The target is a DUF4259 domain-containing protein from Bacteroidota.

Target sequence: MGTWGPAIFSDDLACDIRNDFKELIGDGFDSEQATSALIKEHQDSINDSDESSVFWFALADTQWKTGRLIDIVLKKTLEIIEFGSDLERWKEDPKNLKKRKVAITKLKQQLLTEQPKEKRIPKIYREESIFNIGDIFSYKSKLEKKALFRVIGIHQDKGGRFSVCELLDWFEKELPIKNGLLSKGKIDTNKLSKLKVRTFENEKKQFMLGEITTKYKPKDEWFELITTKSKPHQKDTGYSVIFWRNLDKLLINEFEK

Starting binder sequence: MFKFRPRGFGLAEHREKFKKMEKLLKEKYGIDLKEVLKELGISPELRLSYIKRRVIKYLKSKGYSKKDLKKIYKELSEAQGSNFFNR

This is the structural model for those sequences.
Amino acid sequence: MGTWGPAIFSDDLACDIRNDFKELIGDGFDSEQATSALIKEHQDSINDSDESSVFWFALADTQWKTGRLIDIVLKKTLEIIEFGSDLERWKEDPKNLKKRKVAITKLKQQLLTEQPKEKRIPKIYREESIFNIGDIFSYKSKLEKKALFRVIGIHQDKGGRFSVCELLDWFEKELPIKNGLLSKGKIDTNKLSKLKVRTFENEKKQFMLGEITTKYKPKDEWFELITTKSKPHQKDTGYSVIFWRNLDKLLINEFEK
Amino acid sequence: MFKFRPRGFGLAEHREKFKKMEKLLKEKYGIDLKEVLKELGISPELRLSYIKRRVIKYLKSKGYSKKDLKKIYKELSEAQGSNFFNR
């Protein structure tokens, strides 16, 4: 029932297959490896009379359009088209049955013609935190004031590697440095260790920092690793999710009102 | 893949969308989404497109008409803010 029209991609499973195939290719799988992974993960759809053709048609069309059509997918798709099983789920909707026949005929004609040249599919954005538990790093805001974050955990999934952090009670143009003419710019680790934890308004004490698109990828020059040997307390509750793109607004709201 | 949990940064958004779907089903149709998922053995943290598809199949097995299922599917898609159709 995730179908809103007779076109191949007027279906949410079809769109998922297209996106998943492209994601696997972008991650470095070849077409055969990506196909094997999708077949394994979608056994319940492949074995469902209403979803099987949706899976195979979406995969075949996507492979063809990206120059990666493999024989097993072509053969299976042509078999399903010839058998006519996809049309059975449209039989009680004559208007859309007619349109579905047109869509399938176009798909068959396309699959039997020379496919496009293989084109690189880029890897999706993944957060790439370089920090580790026990790190304190500084973040330079647009105001040139620097915030300090203590890393208390690491979260890793398909979206990447994320630091789980606490905010320290510091938002100044300079880092906490030692006094003295010859020590300018050297970090005062004693002062650093005494900083209290702050909480952003309407956020949890602990939060995960990251992004989801390349457009908002954080710039390396915003960050400085300050120490690697802090002693963070254990992560013991859930955490908020904070986008790098929103961090300046949150810092200003918390420290500058 | 449709069984994958949301990406880490999608977790808050996923939870918000799930709550909107839960509210819609409960208030308009008297359906407890979490109880349906428990009966189906499905985690609420799985991909929303999979959850939506499994709920619709469940409701079909309970005798809901094709017209009602199409309406519910559309409303669930609107509630979760899925704009895959805005291309």

All structures here are computed, and each change in binding is a model's prediction of interface quality rather than a measurement.

## Design 1

What happens when the starting binder, the first baseline, receives Met1→Ile + Lys3→Arg + Arg47→Phe? Predicted affinity decreases. Arg3 gains salt bridges to target Asp20 and Glu23, but Phe47 gives up those Arg47 made with target Asp16 and Asp20. An uncharged ring probably suits that acidic patch poorly.

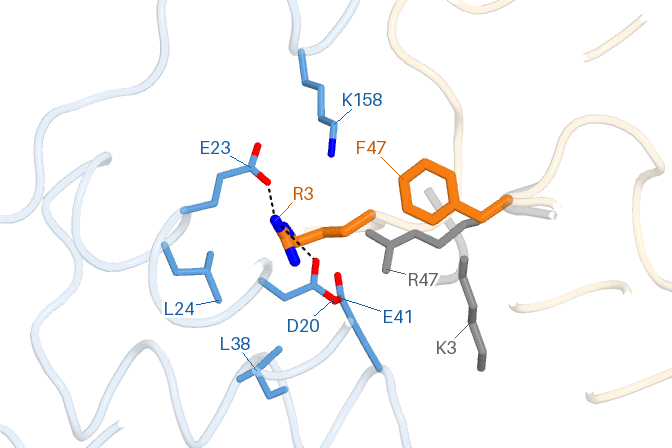
Lys3→Arg + Arg47→Phe near target Asp20, Glu23 and Lys158, with old side chains gray, new ones orange and target residues blue. Only one of the repeated predictions is pictured each time, with dashes for its possible hydrogen bonds; the text counts only contacts that most of the models share.

## Design 2

How does Arg53→Ile + Lys66→Met fare? It comes out behind in the prediction. Arg53, in the binder's third helix, rested against target Leu13, which the shorter isoleucine only grazes. Binder Gly8 also loses its backbone hydrogen bond to target Asp157. Either loss could matter, while position 66 keeps its contact with target Met1.

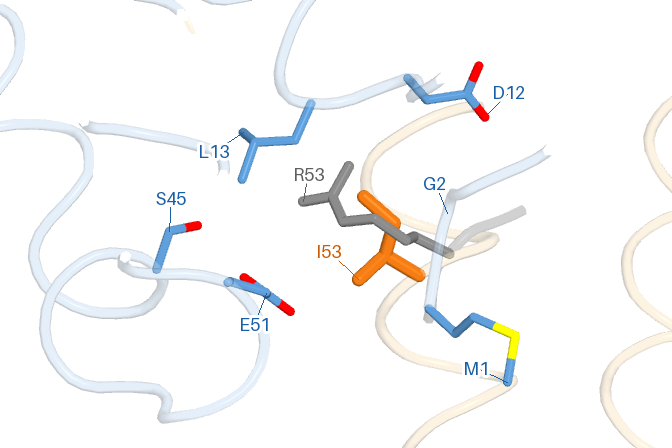
Arg53→Ile beside target Leu13 and Glu51.

## Design 3

What about Arg7→Tyr + Gly8→Asn, in the loop before the first helix? This design is predicted to bind more tightly and becomes the baseline. Tyr7 gives up a salt bridge to target Glu23 but adds target Ile124 to its contacts with Lys158 and Gly159. Asn8 loses the backbone bond to target Asp157, so the ring's broader packing is the likelier benefit.

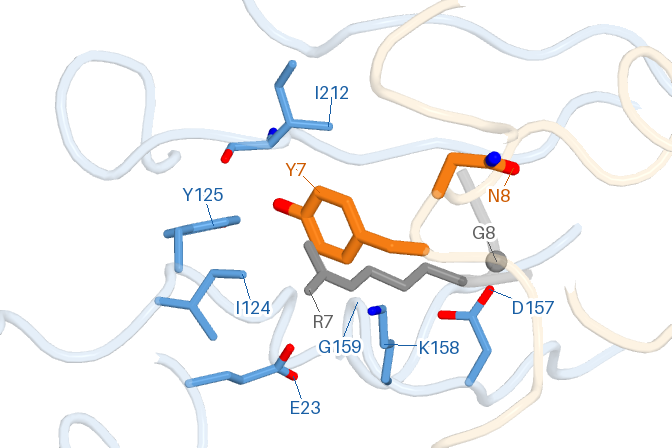
Arg7→Tyr + Gly8→Asn among target Glu23, Ile124, Asp157 and Lys158.

## Design 4

Where does Phe2→Ser + Leu11→Ile + Arg47→Phe lead? Predicted affinity decreases sharply, and the model cannot place the binder reliably. Phe2 and Leu11 had only marginal contacts, so suspicion falls on removing Arg47's salt bridges to target Asp16 and Asp20.

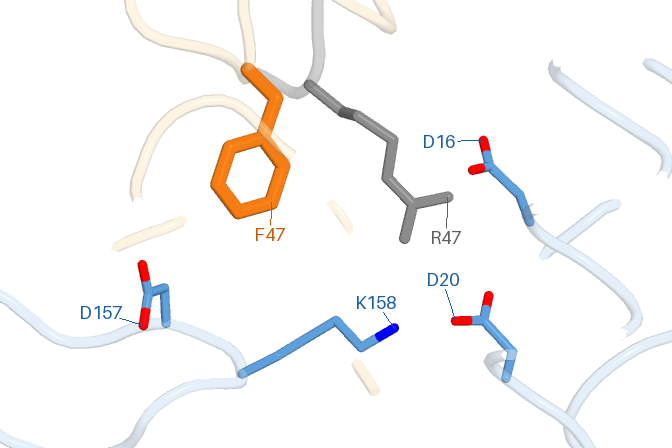
Arg47→Phe with target Asp16, Asp20 and Lys158.

## Design 5

What does Tyr7→Phe + Gly10→Pro + Leu11→Ile do? It is predicted to bind worse. Ile11 settles against target His155 and Met208, but Phe7, lacking tyrosine's hydroxyl, only brushes target Ile124, Lys158 and Gly159. That looser fit may be responsible, or proline may constrain the start of the first helix.

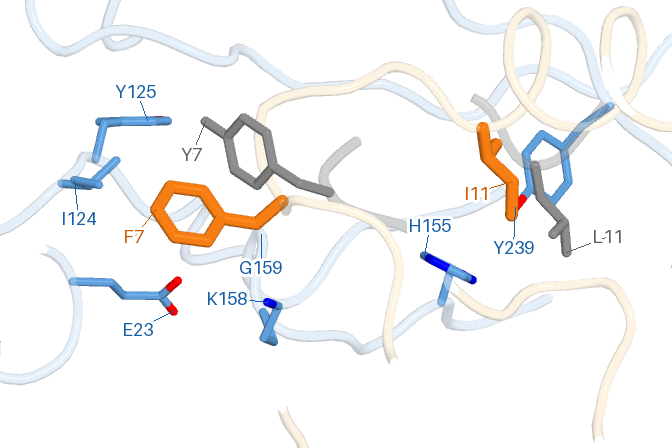
Tyr7→Phe + Leu11→Ile near target Ile124, His155 and Lys158.

## Design 6

How does Asn8→Gly + Leu11→Ile + Ala12→Val compare? It comes out ahead in the prediction and is the new baseline. Gly8 restores the backbone bond to target Asp157, and Val12 lies against target Tyr239, Ser240 and Val241, a surface alanine hardly reached. Both plausibly help, as may new contacts from binder Tyr50 and Arg54 to target Asp44.

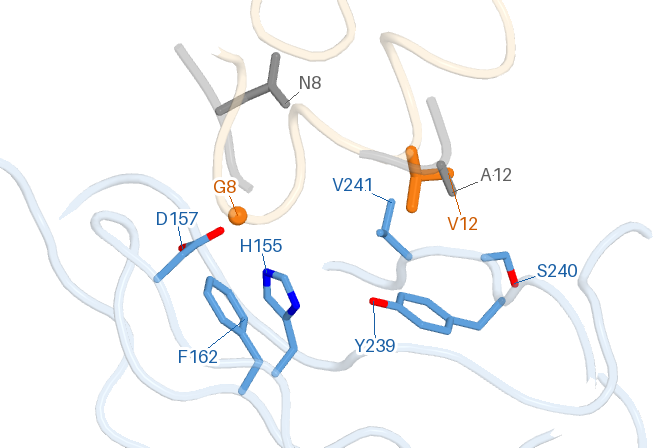
Asn8→Gly + Ala12→Val near target Asp157, Tyr239 and Val241.

## Design 7

What follows from Val12→Leu + Arg47→Thr + Arg54→Ile? The design is predicted to bind much more weakly. Leu12 retains only target Tyr239 from valine's contacts. Thr47 loses the salt bridges to target Asp16 and Asp20, and Ile54 loses the one to target Asp44. Any of these could contribute.

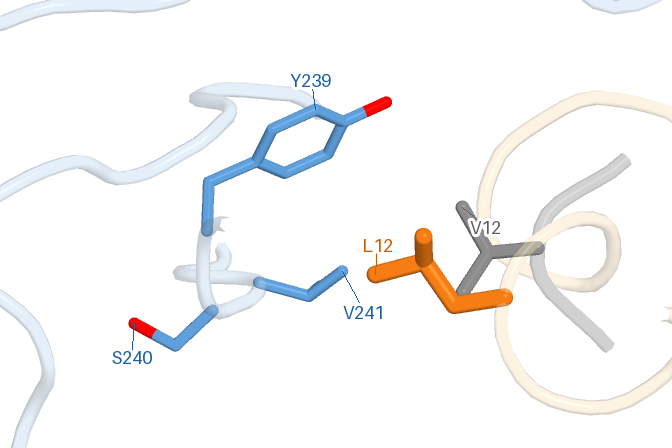
Val12→Leu beside target Tyr239, Ser240 and Val241.

## Design 8

Does Phe2→Tyr + Lys3→Tyr + Tyr50→Asn change the picture? Predicted affinity is about the same, so the baseline stays. Tyr3 reaches target Leu24 and Phe29 and hydrogen-bonds to Asp27, while Asn50 drops tyrosine's hydrogen bond to target Asp44. Gain and loss may cancel.

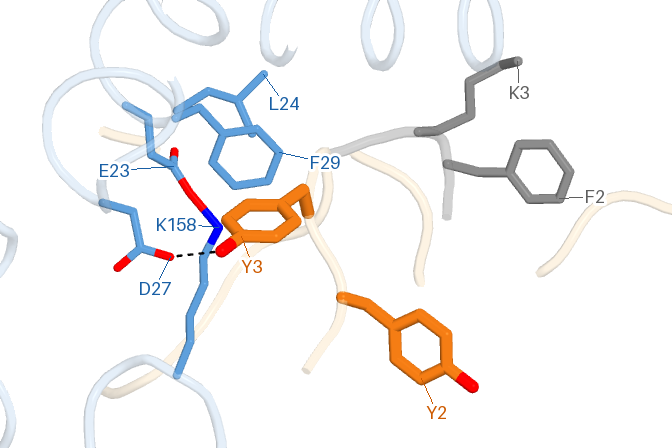
Phe2→Tyr + Lys3→Tyr near target Leu24, Asp27, Phe29 and Lys158.

## Design 9

What is the effect of Lys3→Gln + Gly8→Asn + Tyr50→Val? It falls far behind in the prediction. Asn8 bonds to target Gly159 in place of Asp157, Val50 loses target Asp44, and the binder shifts, loosening the contacts of its Tyr7 and Phe9. Design 3 accommodated Asn8 and design 8 tolerated losing Tyr50, so the combination may be the problem.

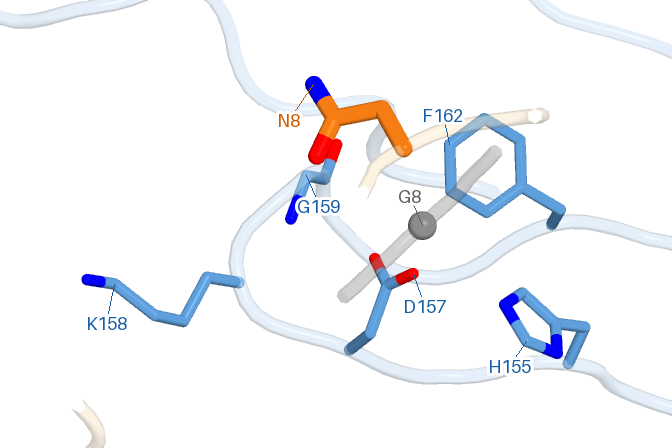
Gly8→Asn near target Asp157, Lys158 and Gly159.

## Design 10

And Lys66→Glu + Leu69→Ala + Phe84→Tyr, in the fourth helix and tail? Predicted binding barely moves, and the baseline is kept. Ala69 draws back from target Met1 and Tyr84 leaves target Val241, suggesting that those contacts are dispensable.

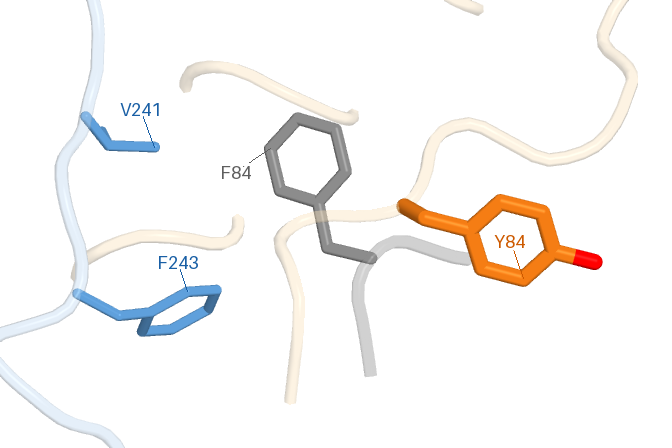
Phe84→Tyr with target Val241 and Phe243.

## Design 11

How does the binder take Phe4→Tyr + Lys60→Ala + Phe85→Trp? It comes out level in the prediction and is not carried forward. Tyr4 trades packing against target Asp20, Leu38 and Glu41 for a backbone hydrogen bond to Glu41. The larger Trp85 adds contact with target Phe243, without evident net benefit.

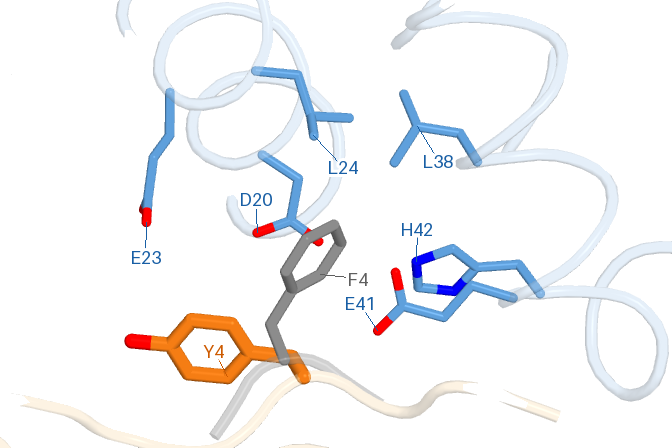
Phe4→Tyr near target Asp20, Leu38 and Glu41.

## Design 12

What comes of Lys3→Trp + Ser77→Ala + Phe84→Lys? Predicted affinity holds steady, leaving the baseline in place. Trp3 leans on target Glu41, Lys84 gives up target Val241, and position 77 stays clear of the interface. The binder's ends appear to tolerate quite different side chains.

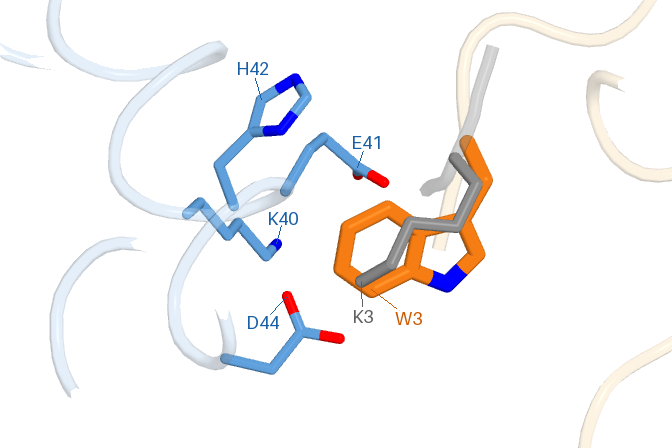
Lys3→Trp beside target Glu41, His42 and Asp44.

## Design 13

What does Phe2→Ser + Ile56→Ala + Gln80→Thr bring? Predicted affinity increases, making this the baseline. The mutated positions' contacts do not explain it: Ser2 still skims target Glu41, Ala56 still meets target Met1, and Thr80 has no lasting partner. The gain may be indirect, since binder Arg87 now forms a backbone hydrogen bond with target Gly2 and rests on Trp4.

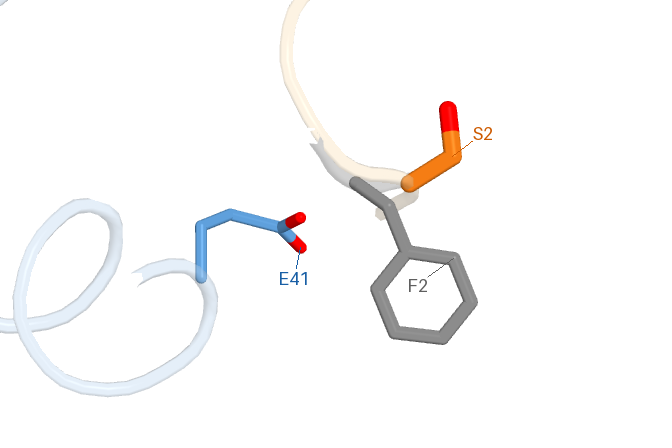
Phe2→Ser near target Glu41.

## Design 14

How does Lys52→Glu + Leu69→Phe turn out? It is predicted to bind more weakly. Lys52 formed a salt bridge with target Asp12, whereas glutamate puts two negative charges together. Position 69 had little contact to lose, so repulsion is the likelier cause.

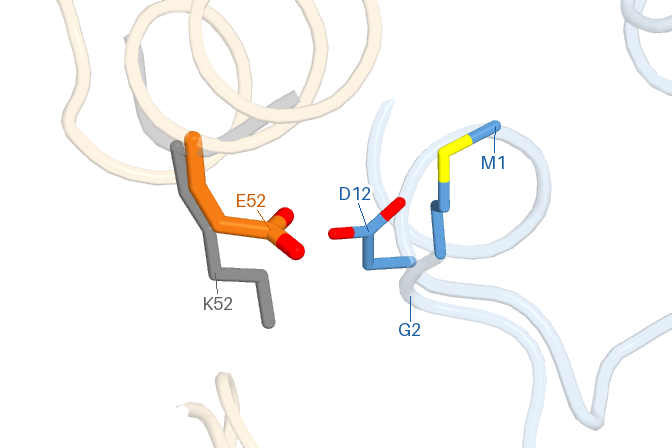
Lys52→Glu beside target Asp12.

## Design 15

What happens with Phe4→His + Arg54→Tyr? The design is predicted to bind far worse. His4 gains hydrogen bonds to target Glu41, but Tyr54 cannot keep arginine's salt bridge to target Asp44, and binder Tyr50 lets go of that aspartate too. As in design 7, losing hold of it accompanies a large drop.

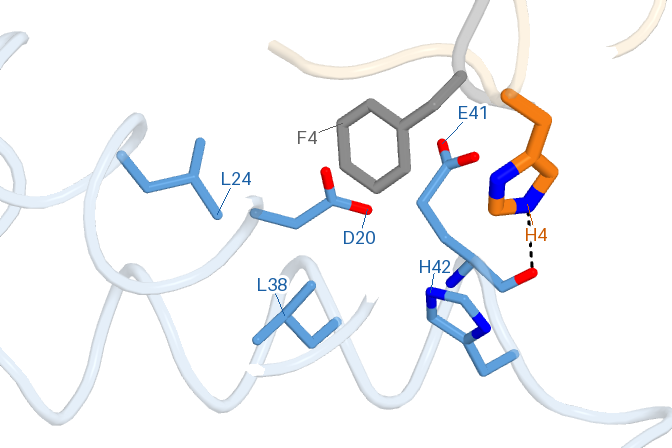
Phe4→His near target Glu41 and His42.

## Design 16

Where does Tyr7→Glu + Arg47→Leu + Arg53→Tyr leave the binder? It lands far behind in the prediction, with no dependable binding arrangement. The mutations remove the ring that lay against target Glu23 and Ile124, plus the arginines paired with target Asp16, Asp20 and Glu51. A more negative binder probably suits this acidic surface poorly.

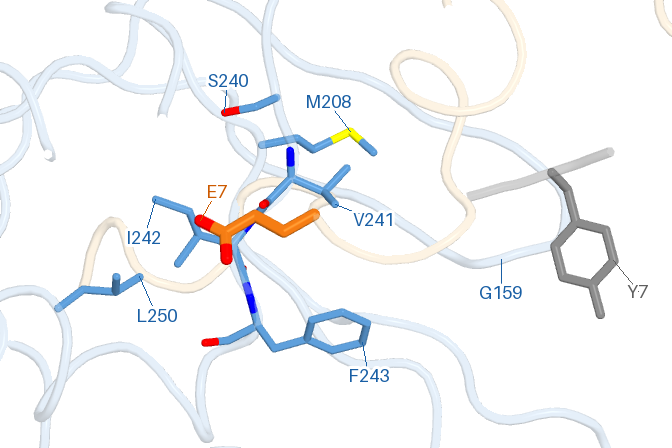
Tyr7→Glu, laid onto the earlier design's pose, with target Gly159, Met208, Val241 and Phe243.

## What the predictions favor

The best binder is design 13, which carries Phe2→Ser + Arg7→Tyr + Leu11→Ile + Ala12→Val + Ile56→Ala + Gln80→Thr. It has a confidently modelled interface and is predicted to bind far better than the start.

Its sequence: MSKFRPYGFGIVEHREKFKKMEKLLKEKYGIDLKEVLKELGISPELRLSYIKRRVAKYLKSKGYSKKDLKKIYKELSEATGSNFFNR

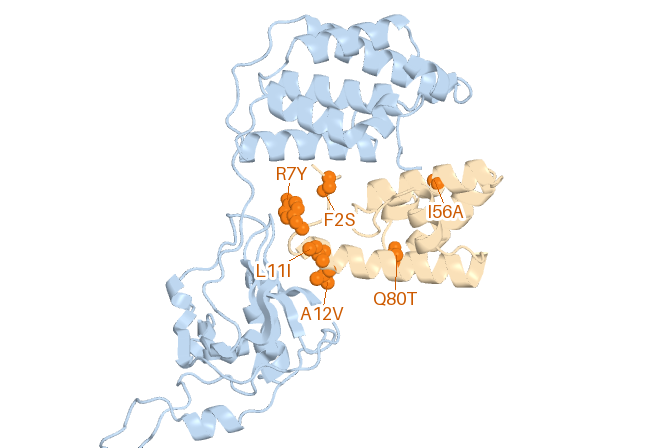
The whole final complex, with the target pale blue, the binder pale orange and side chains that differ from the start as orange spheres.

Mutations always came in groups, so each position's role is an inference. Around the target's strands, the predictions favor close packing. Binder Phe9, never mutated, sits among target Phe162, Met208, Leu209 and Val241 to Phe243. Beside it, the favored residues are tyrosine at 7, glycine at 8 with its backbone bond to target Asp157, and a compact valine at 12.

On the target's acidic helices, they favor positive side chains: binder Arg47 for target Asp16 and Asp20, Lys52 for Asp12, Arg54 for Asp44, and Arg53 and the unmutated Lys57 for Glu51. Binder positions 2, 3 and 84 are more forgiving, and added contacts near the ends offer little by themselves. The changes to avoid are putting glutamate beside target Asp12 and trading the arginines at 47, 53 or 54 for uncharged residues, since every design that did so is predicted to bind worse.